The target is a protein of the MarR family, a group best known as bacterial transcriptional regulators.

Target sequence: MIQTKSSLKPQDIVILLKIIALGQKSWFHHTIAQELGMSQSEVSQSLNRSKYAGLIDDARKKVNKIAFNEFLIHGVAYAFPQQPGALVRGMLTAHSAEPLNKIIQATDKYVWPYAKGLERGQAIEPLYPTAVEASLKDNDLYELLTLVDAIRVGRVREKEMAKRELEKRILNV

The starting binder, a 63-residue minibinder with two helices: NESKEDEKKRKREERLKEFREIIKELKEEFKKSGGDKKLLDKLRTKVLELINEIFPEIYKDEQ

Predicted complex (target, then binder):
């Protein structure tokens, strides 16, 4: 297959975070696709984009954790920007969700819009629409996504705390 | 006496510092503009370009 140059897409970040959340567990493209609500073709093309960007190895199996952490800490808020929106029903994210809600006290809530959600808060568009349902099935992925959202939309302290926690999880320190 | 491994680490750190500094400068430009959407689009594009330029060179030797 001839690989064409293309820019990272938001689902590429979700897929890489899913691989991080799986840790040492083995995985297949079809399993990732099913768990994230994506086609196998989307997963394969996403991994090719990440390989081209230097975020995963040539075999498309091991995330380049130092590079991925650098992108998440310094780049993600500008590559995939978001601002809090109107009050809606949804699922907690950013500083409003674990793990940050255990160490940050705030009166406002941020949510992914979600009809089955039990919370109300300002709308944060998730990196990818299917990530909300995927988070219900994988709490490790959920916590990683909420930390990335806190970097994307958080205030100074929220961003700082999210960056530290995310670095620990990505770099295993 | 710097080993080859120490040289790779130093070069990696230099390239990562370059990435951070460019992003910081673009972030400051965006802030000065008051959040101009065209500058946000330029910043997004530049971040994605820097990733494709910098990261593959840093990590090809770790495979």
């Amino acid at each position: 297959m001839i690989q064409t140059k293309s820019s990272l897409k938001p689902q590429d970040i979700v897929i890489l975070l899913k691989i991080i959340a799986l840790g040492q567990k083995s995985w297949f493209h079809h399993t990732i696709a099913q768990e994230l609500g994506m086609s196998q073709s989307e997963v394969s093309q996403s991994l090719n984009r990440s390989k081209y960007a230097g975020l995963i190895d040539d075999a498309r199996k091991k995330v380049n954790k130092i590079a991925f952490n650098e992108f998440l800490i310094h780049g993600v808020a500008y590559a995939f920007p978001q601002q809090p929106g109107a009050l809606v029903r949804g699922m907690l994210t950013a500083h409003s969700a674990e793990p940050l809600n255990k160490i940050i006290q705030a009166t406002d809530k941020y949510v992914w819009p979600y009809a089955k959600g039990l919370e109300r808060g300002q709308a944060i568009e998730p990196l990818y629409p299917t990530a909300v349902e995927a988070s219900l099935k994988d709490n490790d992925l959920y916590e990683l996504l909420t930390l990335v959202d806190a970097i994307r939309v958080g205030r100074v302290r929220e961003k700082e705390m999210a960056k530290r926690e995310l670095e620990k999880r990505i770099l295993n320190v | 006496n710097e080993s080859k491994e120490d040289e790779k680490k130093r070069k990696r750190e230099e390239r990562l510092k370059e990435f951070r500094e460019i992003i910081k400068e673009l972030k400051e430009e965006f802030k000065k503009s008051g959040g101009d959407k065209k500058l946000l689009d330029k910043l997004r594009t530049k971040v994605l370009e820097l990733i494709n330029e910098i990261f593959p060179e840093i990590y090809k030797d770790e495979q």

The site takes in helical target residues Y52, A53 and a stretch from I66 to A79, along with neighboring loops. All structures and binding effects here are model predictions, not experimental findings. Each design makes swaps in the parent, the best binder so far, and is compared with it.

## Design 1

What happens when R20L and L40I go into the starting binder? Prediction: the design ranks worse. Helix 1 trades a charge for a hydrophobic group, and helix 2 gains a β-branched residue. Neither binder is placed reliably on the target, so contacts cannot explain the result.

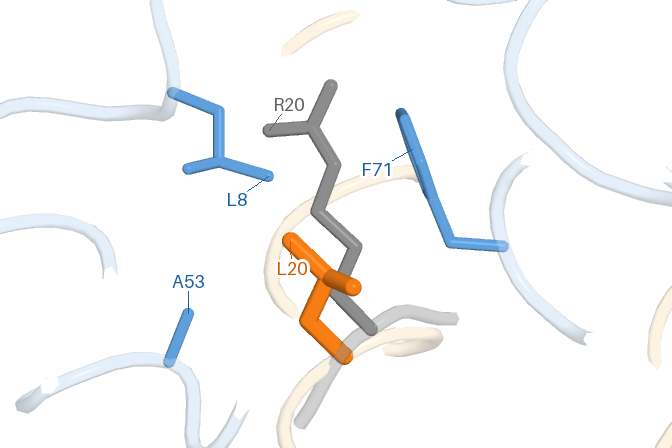
R20L near target L8, A53 and F71, with the old binder laid onto the new pose; the old side chain is gray, the new one orange and the target's residues blue. Each close-up shows one of several predicted models, with close polar atoms joined by dashes; only those that persist from model to model count as bonds in the text.

## Design 2

What if L40I is paired with R12Y, an aromatic ring on helix 1? Prediction: this pair is expected to reduce affinity. The pose remains uncertain. Both designs with L40I lose, but it is never tested alone.

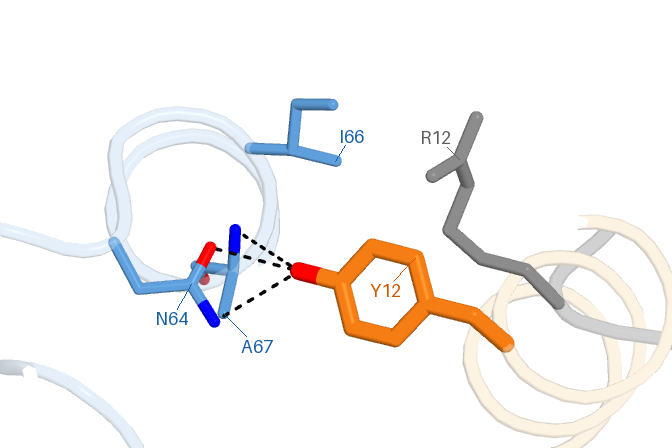
R12Y near target N64, I66 and A67.

## Design 3

How do K27L on helix 1 and L48Y on helix 2 fare? Prediction: the design is inferior by the score. It loses a charge and gains a ring, with no dependable pose to show which matters.

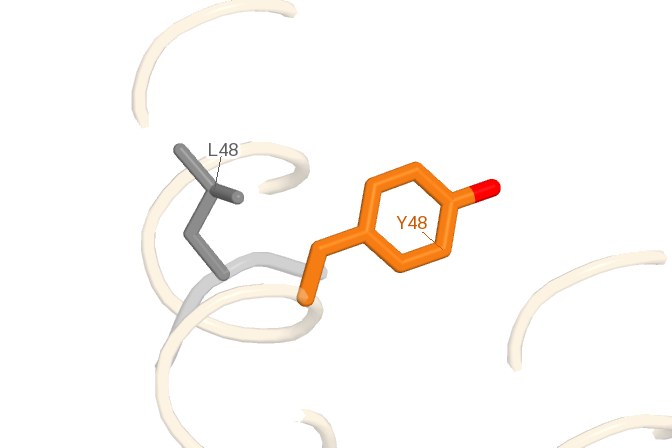
L48Y, with the old binder laid onto the new pose and no target residue close enough to draw.

## Design 4

What does P56S do in helix 2? Prediction: by the model, the binder is less likely to bind. Serine frees the backbone from proline's ring, but the placement stays unresolved and the cause unclear.

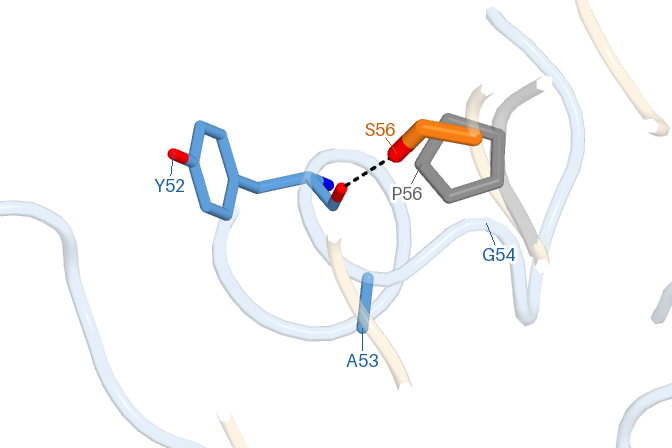
P56S near target Y52, A53 and G54.

## Design 5

How does helix 1 respond to L16E? Prediction: it ranks worse, and the starting binder remains the parent. Charging a hydrophobic position may be costly, though no trustworthy contacts support that reading.

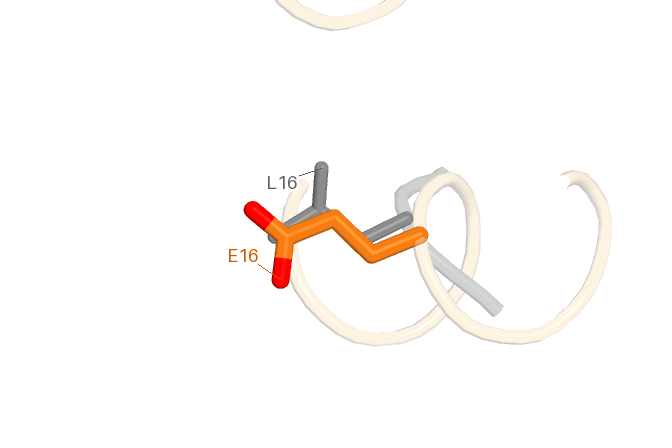
L16E, with the old binder laid onto the new pose and no target residue close enough to draw.

## Design 6

What comes of F30H, S33A and I51T together? Prediction: the design ranks far better and becomes the parent. A well-defined pose appears, with binder H30 against target Y78 and binder T51 against target F71; A33 makes no lasting contact. Histidine and threonine are smaller and more polar than the residues they replace, and may fit these rings more easily. No single swap can take the credit.

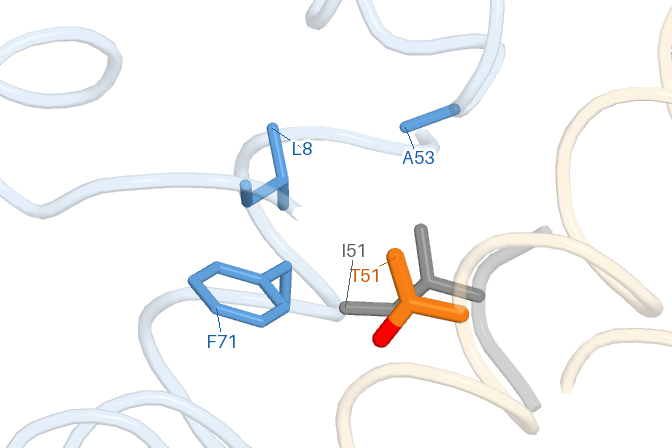
I51T near target L8, A53 and F71.

## Design 7

What does lengthening an amide on helix 2, N52Q, achieve? Prediction: it is expected to reduce affinity. Glutamine keeps asparagine's contacts with target Y52 and A53 and adds a hydrogen bond to the backbone of target S6. However, binder R12 leaves target I66, suggesting that the new bond comes at a cost elsewhere.

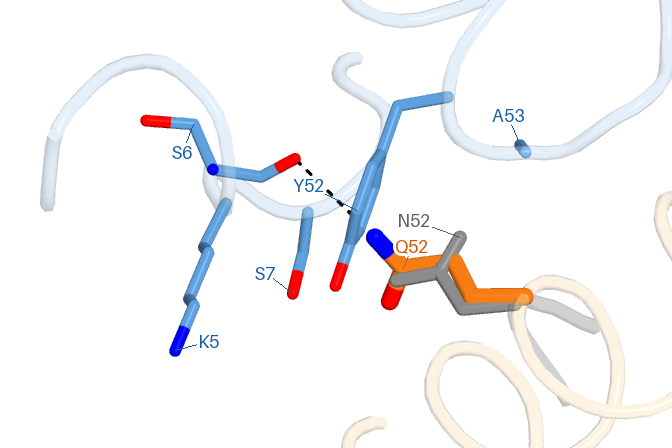
N52Q near target K5, S6, S7, Y52 and A53.

## Design 8

What about I23M on helix 1? Prediction: the design is far superior by the score and is carried forward. Isoleucine lies against target H74 and Y78. Methionine keeps both and reaches target G75, while binder V47 gains contact with target A79. A longer, unbranched side chain probably settles more easily into the space that glycine leaves between the rings.

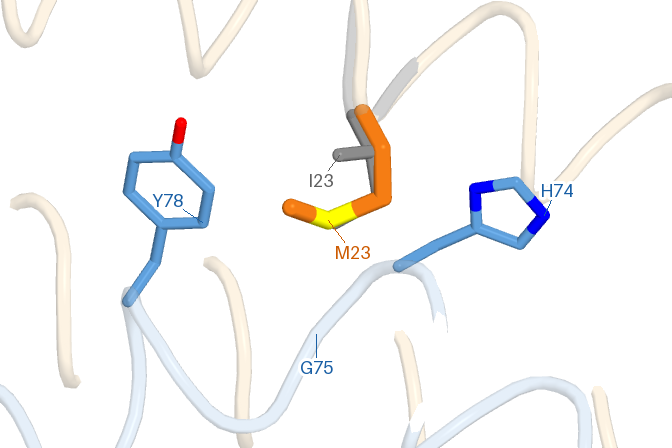
I23M near target H74, G75 and Y78.

## Design 9

How does helix 1 take R12I, F19L and the reversal M23I? Prediction: the model finds this design far less likely to bind. In the parent, R12 touches target I66, F19 meets target F71 and H74, and M23 spans target H74, G75 and Y78. With all three shortened, the pose becomes unreliable. Undoing I23M plausibly contributes, but the other swaps may too.

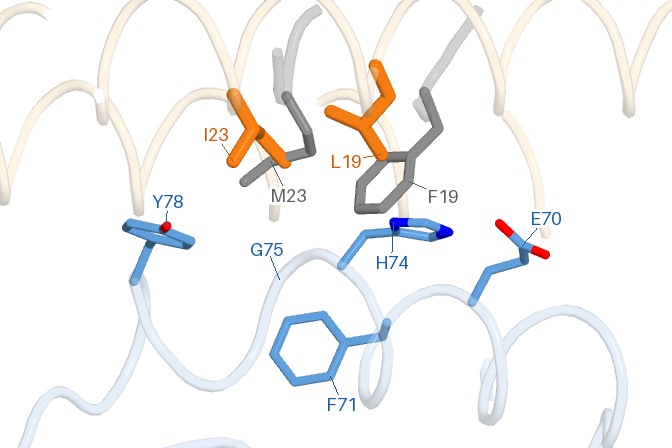
M23I and F19L near target E70, F71, H74, G75 and Y78, with the variant laid onto the earlier design's pose.

## Design 10

What happens with L48M and F55M on helix 2? Prediction: the design ranks far worse. Position 48 shifts from target S7 and A79 to L8, A79 and F80. Binder F55 covers target G54, L55, A67, E70 and F71, whereas methionine misses G54 and F71. Binder M23 also loses target G75 and Y78. A flexible chain may be a poor substitute for the broad ring, although L48M could share the blame.

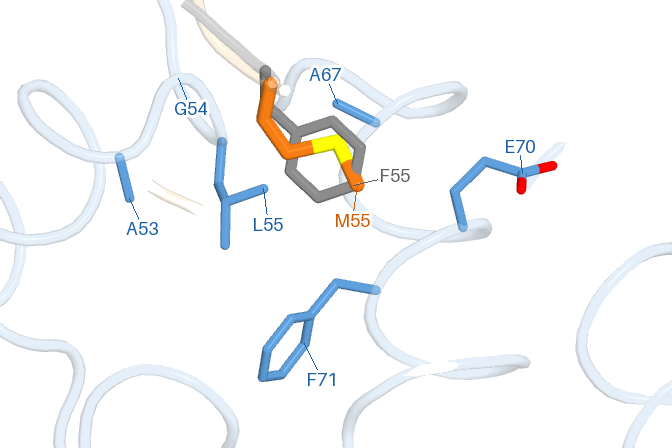
F55M near target A53, G54, L55, A67, E70 and F71.

## Design 11

What do E53K and E57Q, which remove two acids from helix 2, change? Prediction: they are expected to enhance affinity, and this design becomes the parent. Neither position holds a persistent target contact before or after, so contacts do not explain the gain. A more positive binder might suit a site containing target D57, D58 and E70.

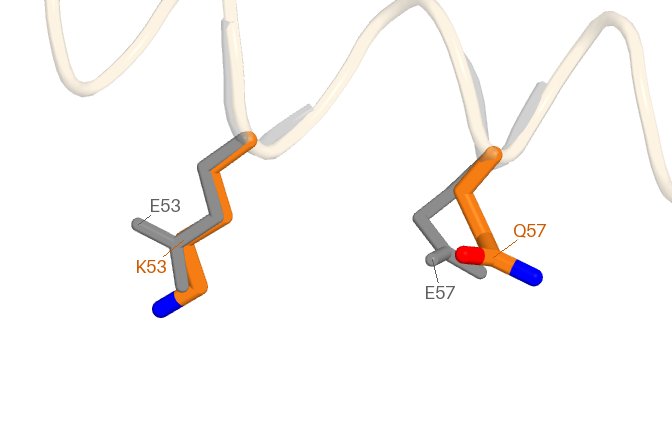
E53K and E57Q, with no target residue close enough to draw.

## Design 12

How does P56S fare in the current parent? Prediction: it ranks about the same and is not kept. Proline rests against target A53 and G54, while serine only grazes these and target Y52. The same swap hurts the starting binder, so its effect appears to depend on the surrounding sequence.

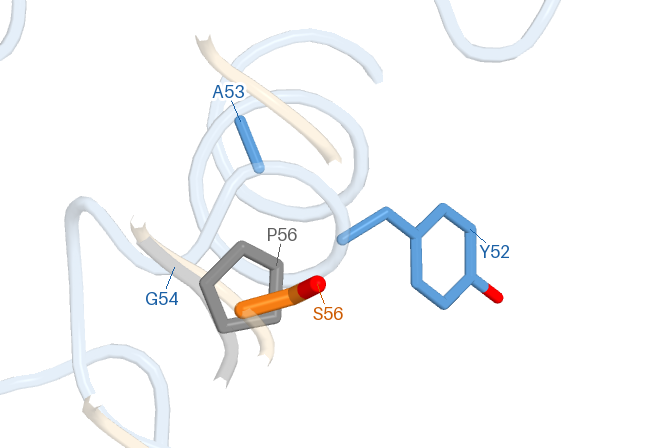
P56S near target Y52, A53 and G54.

## Design 13

What does shortening a helix 2 residue with L43V do? Prediction: little change in affinity is expected, and the parent stays. Both side chains merely brush target Y78, which suggests a peripheral position. Binder R44 loses target P81 at no evident cost.

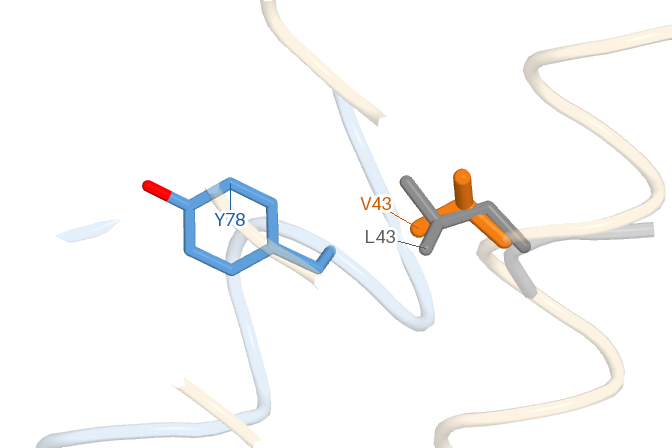
L43V near target Y78.

## Design 14

What follows from R20T, K27Q and Y59F? Prediction: the design is far inferior by the score. In the parent, R20 forms a salt bridge with target E70 and lies against target H74, and K27 leans on target Y78. Binder Y59 meets target D57 and D58, hydrogen-bonding to the backbone of D58. The swaps remove two positive charges and a hydroxyl, and the model can no longer place the binder with confidence. The lost polar groups are plausible causes, but cannot be separated.

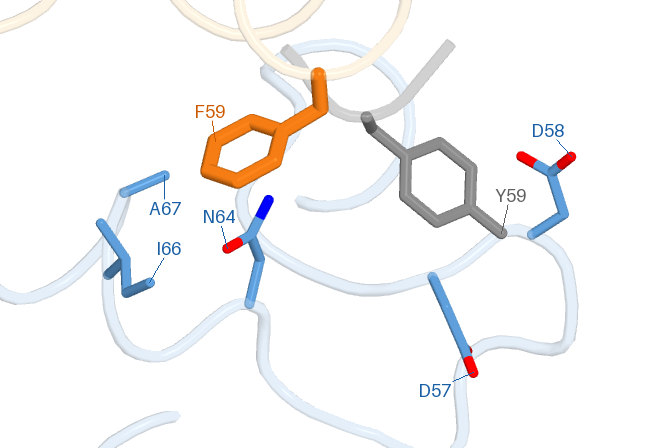
Y59F near target D57, D58, N64, I66 and A67.

## Design 15

And if K27Q comes with N52D and F55Y? Prediction: binding is far less likely, by the model. The parent's K27 touches target Y78, its N52 touches target Y52 and A53, and its F55 sits in the patch around target L55 and F71. No dependable pose survives. An added acid or a buried hydroxyl could be unwelcome, and K27Q may also contribute.

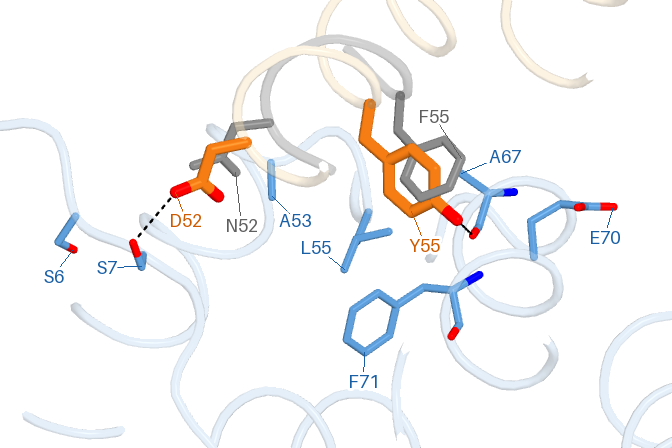
F55Y and N52D near target S6, S7, A53, L55, A67, E70 and F71.

## Design 16

How does helix 2 respond to L43P and V47A? Prediction: the design ranks worse. Position 43 loses its faint contact with target Y78, and position 47 no longer reaches target G75, although binder L26 picks up Y78. Proline may distort the helix, and alanine may leave a gap.

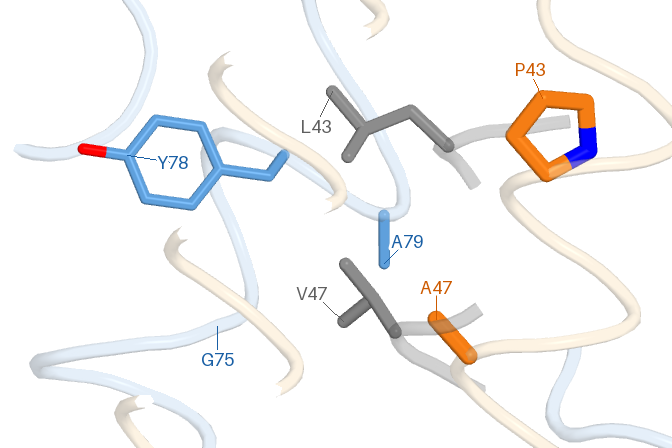
V47A and L43P near target G75, Y78 and A79.

## Design 17

What do M23R, F55Y and P56V do together? Prediction: they are expected to reduce affinity sharply. The parent's M23 meets target H74 and Y78, its F55 covers the patch around target L55, and its P56 meets target A53 and G54. The variant's placement is uncertain. A charge and a hydroxyl at snug nonpolar positions may be responsible, though no swap is isolated.

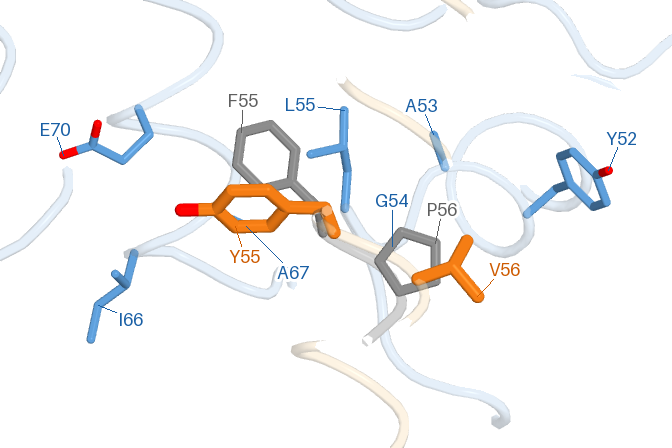
F55Y and P56V near target Y52, A53, G54, L55, I66, A67 and E70, with the variant laid onto the earlier design's pose.

## What the predictions favor

The best binder is design 11, which carries I23M, F30H, S33A, I51T, E53K and E57Q. It ranks far better than the start and has a confidently predicted interface.

Its sequence: NESKEDEKKRKREERLKEFREIMKELKEEHKKAGGDKKLLDKLRTKVLELTNKIFPQIYKDEQ

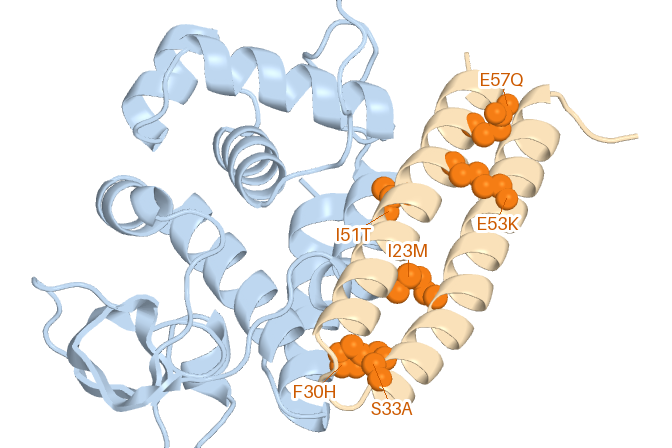
The final complex, with the target pale blue, the binder pale orange and side chains that differ from the start as orange spheres.

On binder helix 1, the predictions favor flexible methionine at 23, against target H74 and Y78, the clearest gain from a single swap. Around it, F19 meets target F71 and H74, K27 and H30 flank target Y78, and R12 and L16 cover target I66. Positively charged R20 pairs with target E70.

On helix 2, they favor phenylalanine at 55 over target L55, A67 and F71, a compact threonine at 51 beside target F71, and hydrophobic V47 and L48 near target G75 and A79. Asparagine is preferred to glutamine at 52, tyrosine at 59 supplies a hydrogen bond to target D58, and less negative charge at 53 and 57 appears helpful. Position 43 tolerates valine, and 56 tolerates serine in the improved binder.

The predictions argue against shortening the helix 1 contact residues, replacing F55, stripping the polar groups from R20 and Y59, or adding proline within helix 2. Each of these warnings rests on swaps made in combination, so it applies more firmly to the group than to any one residue.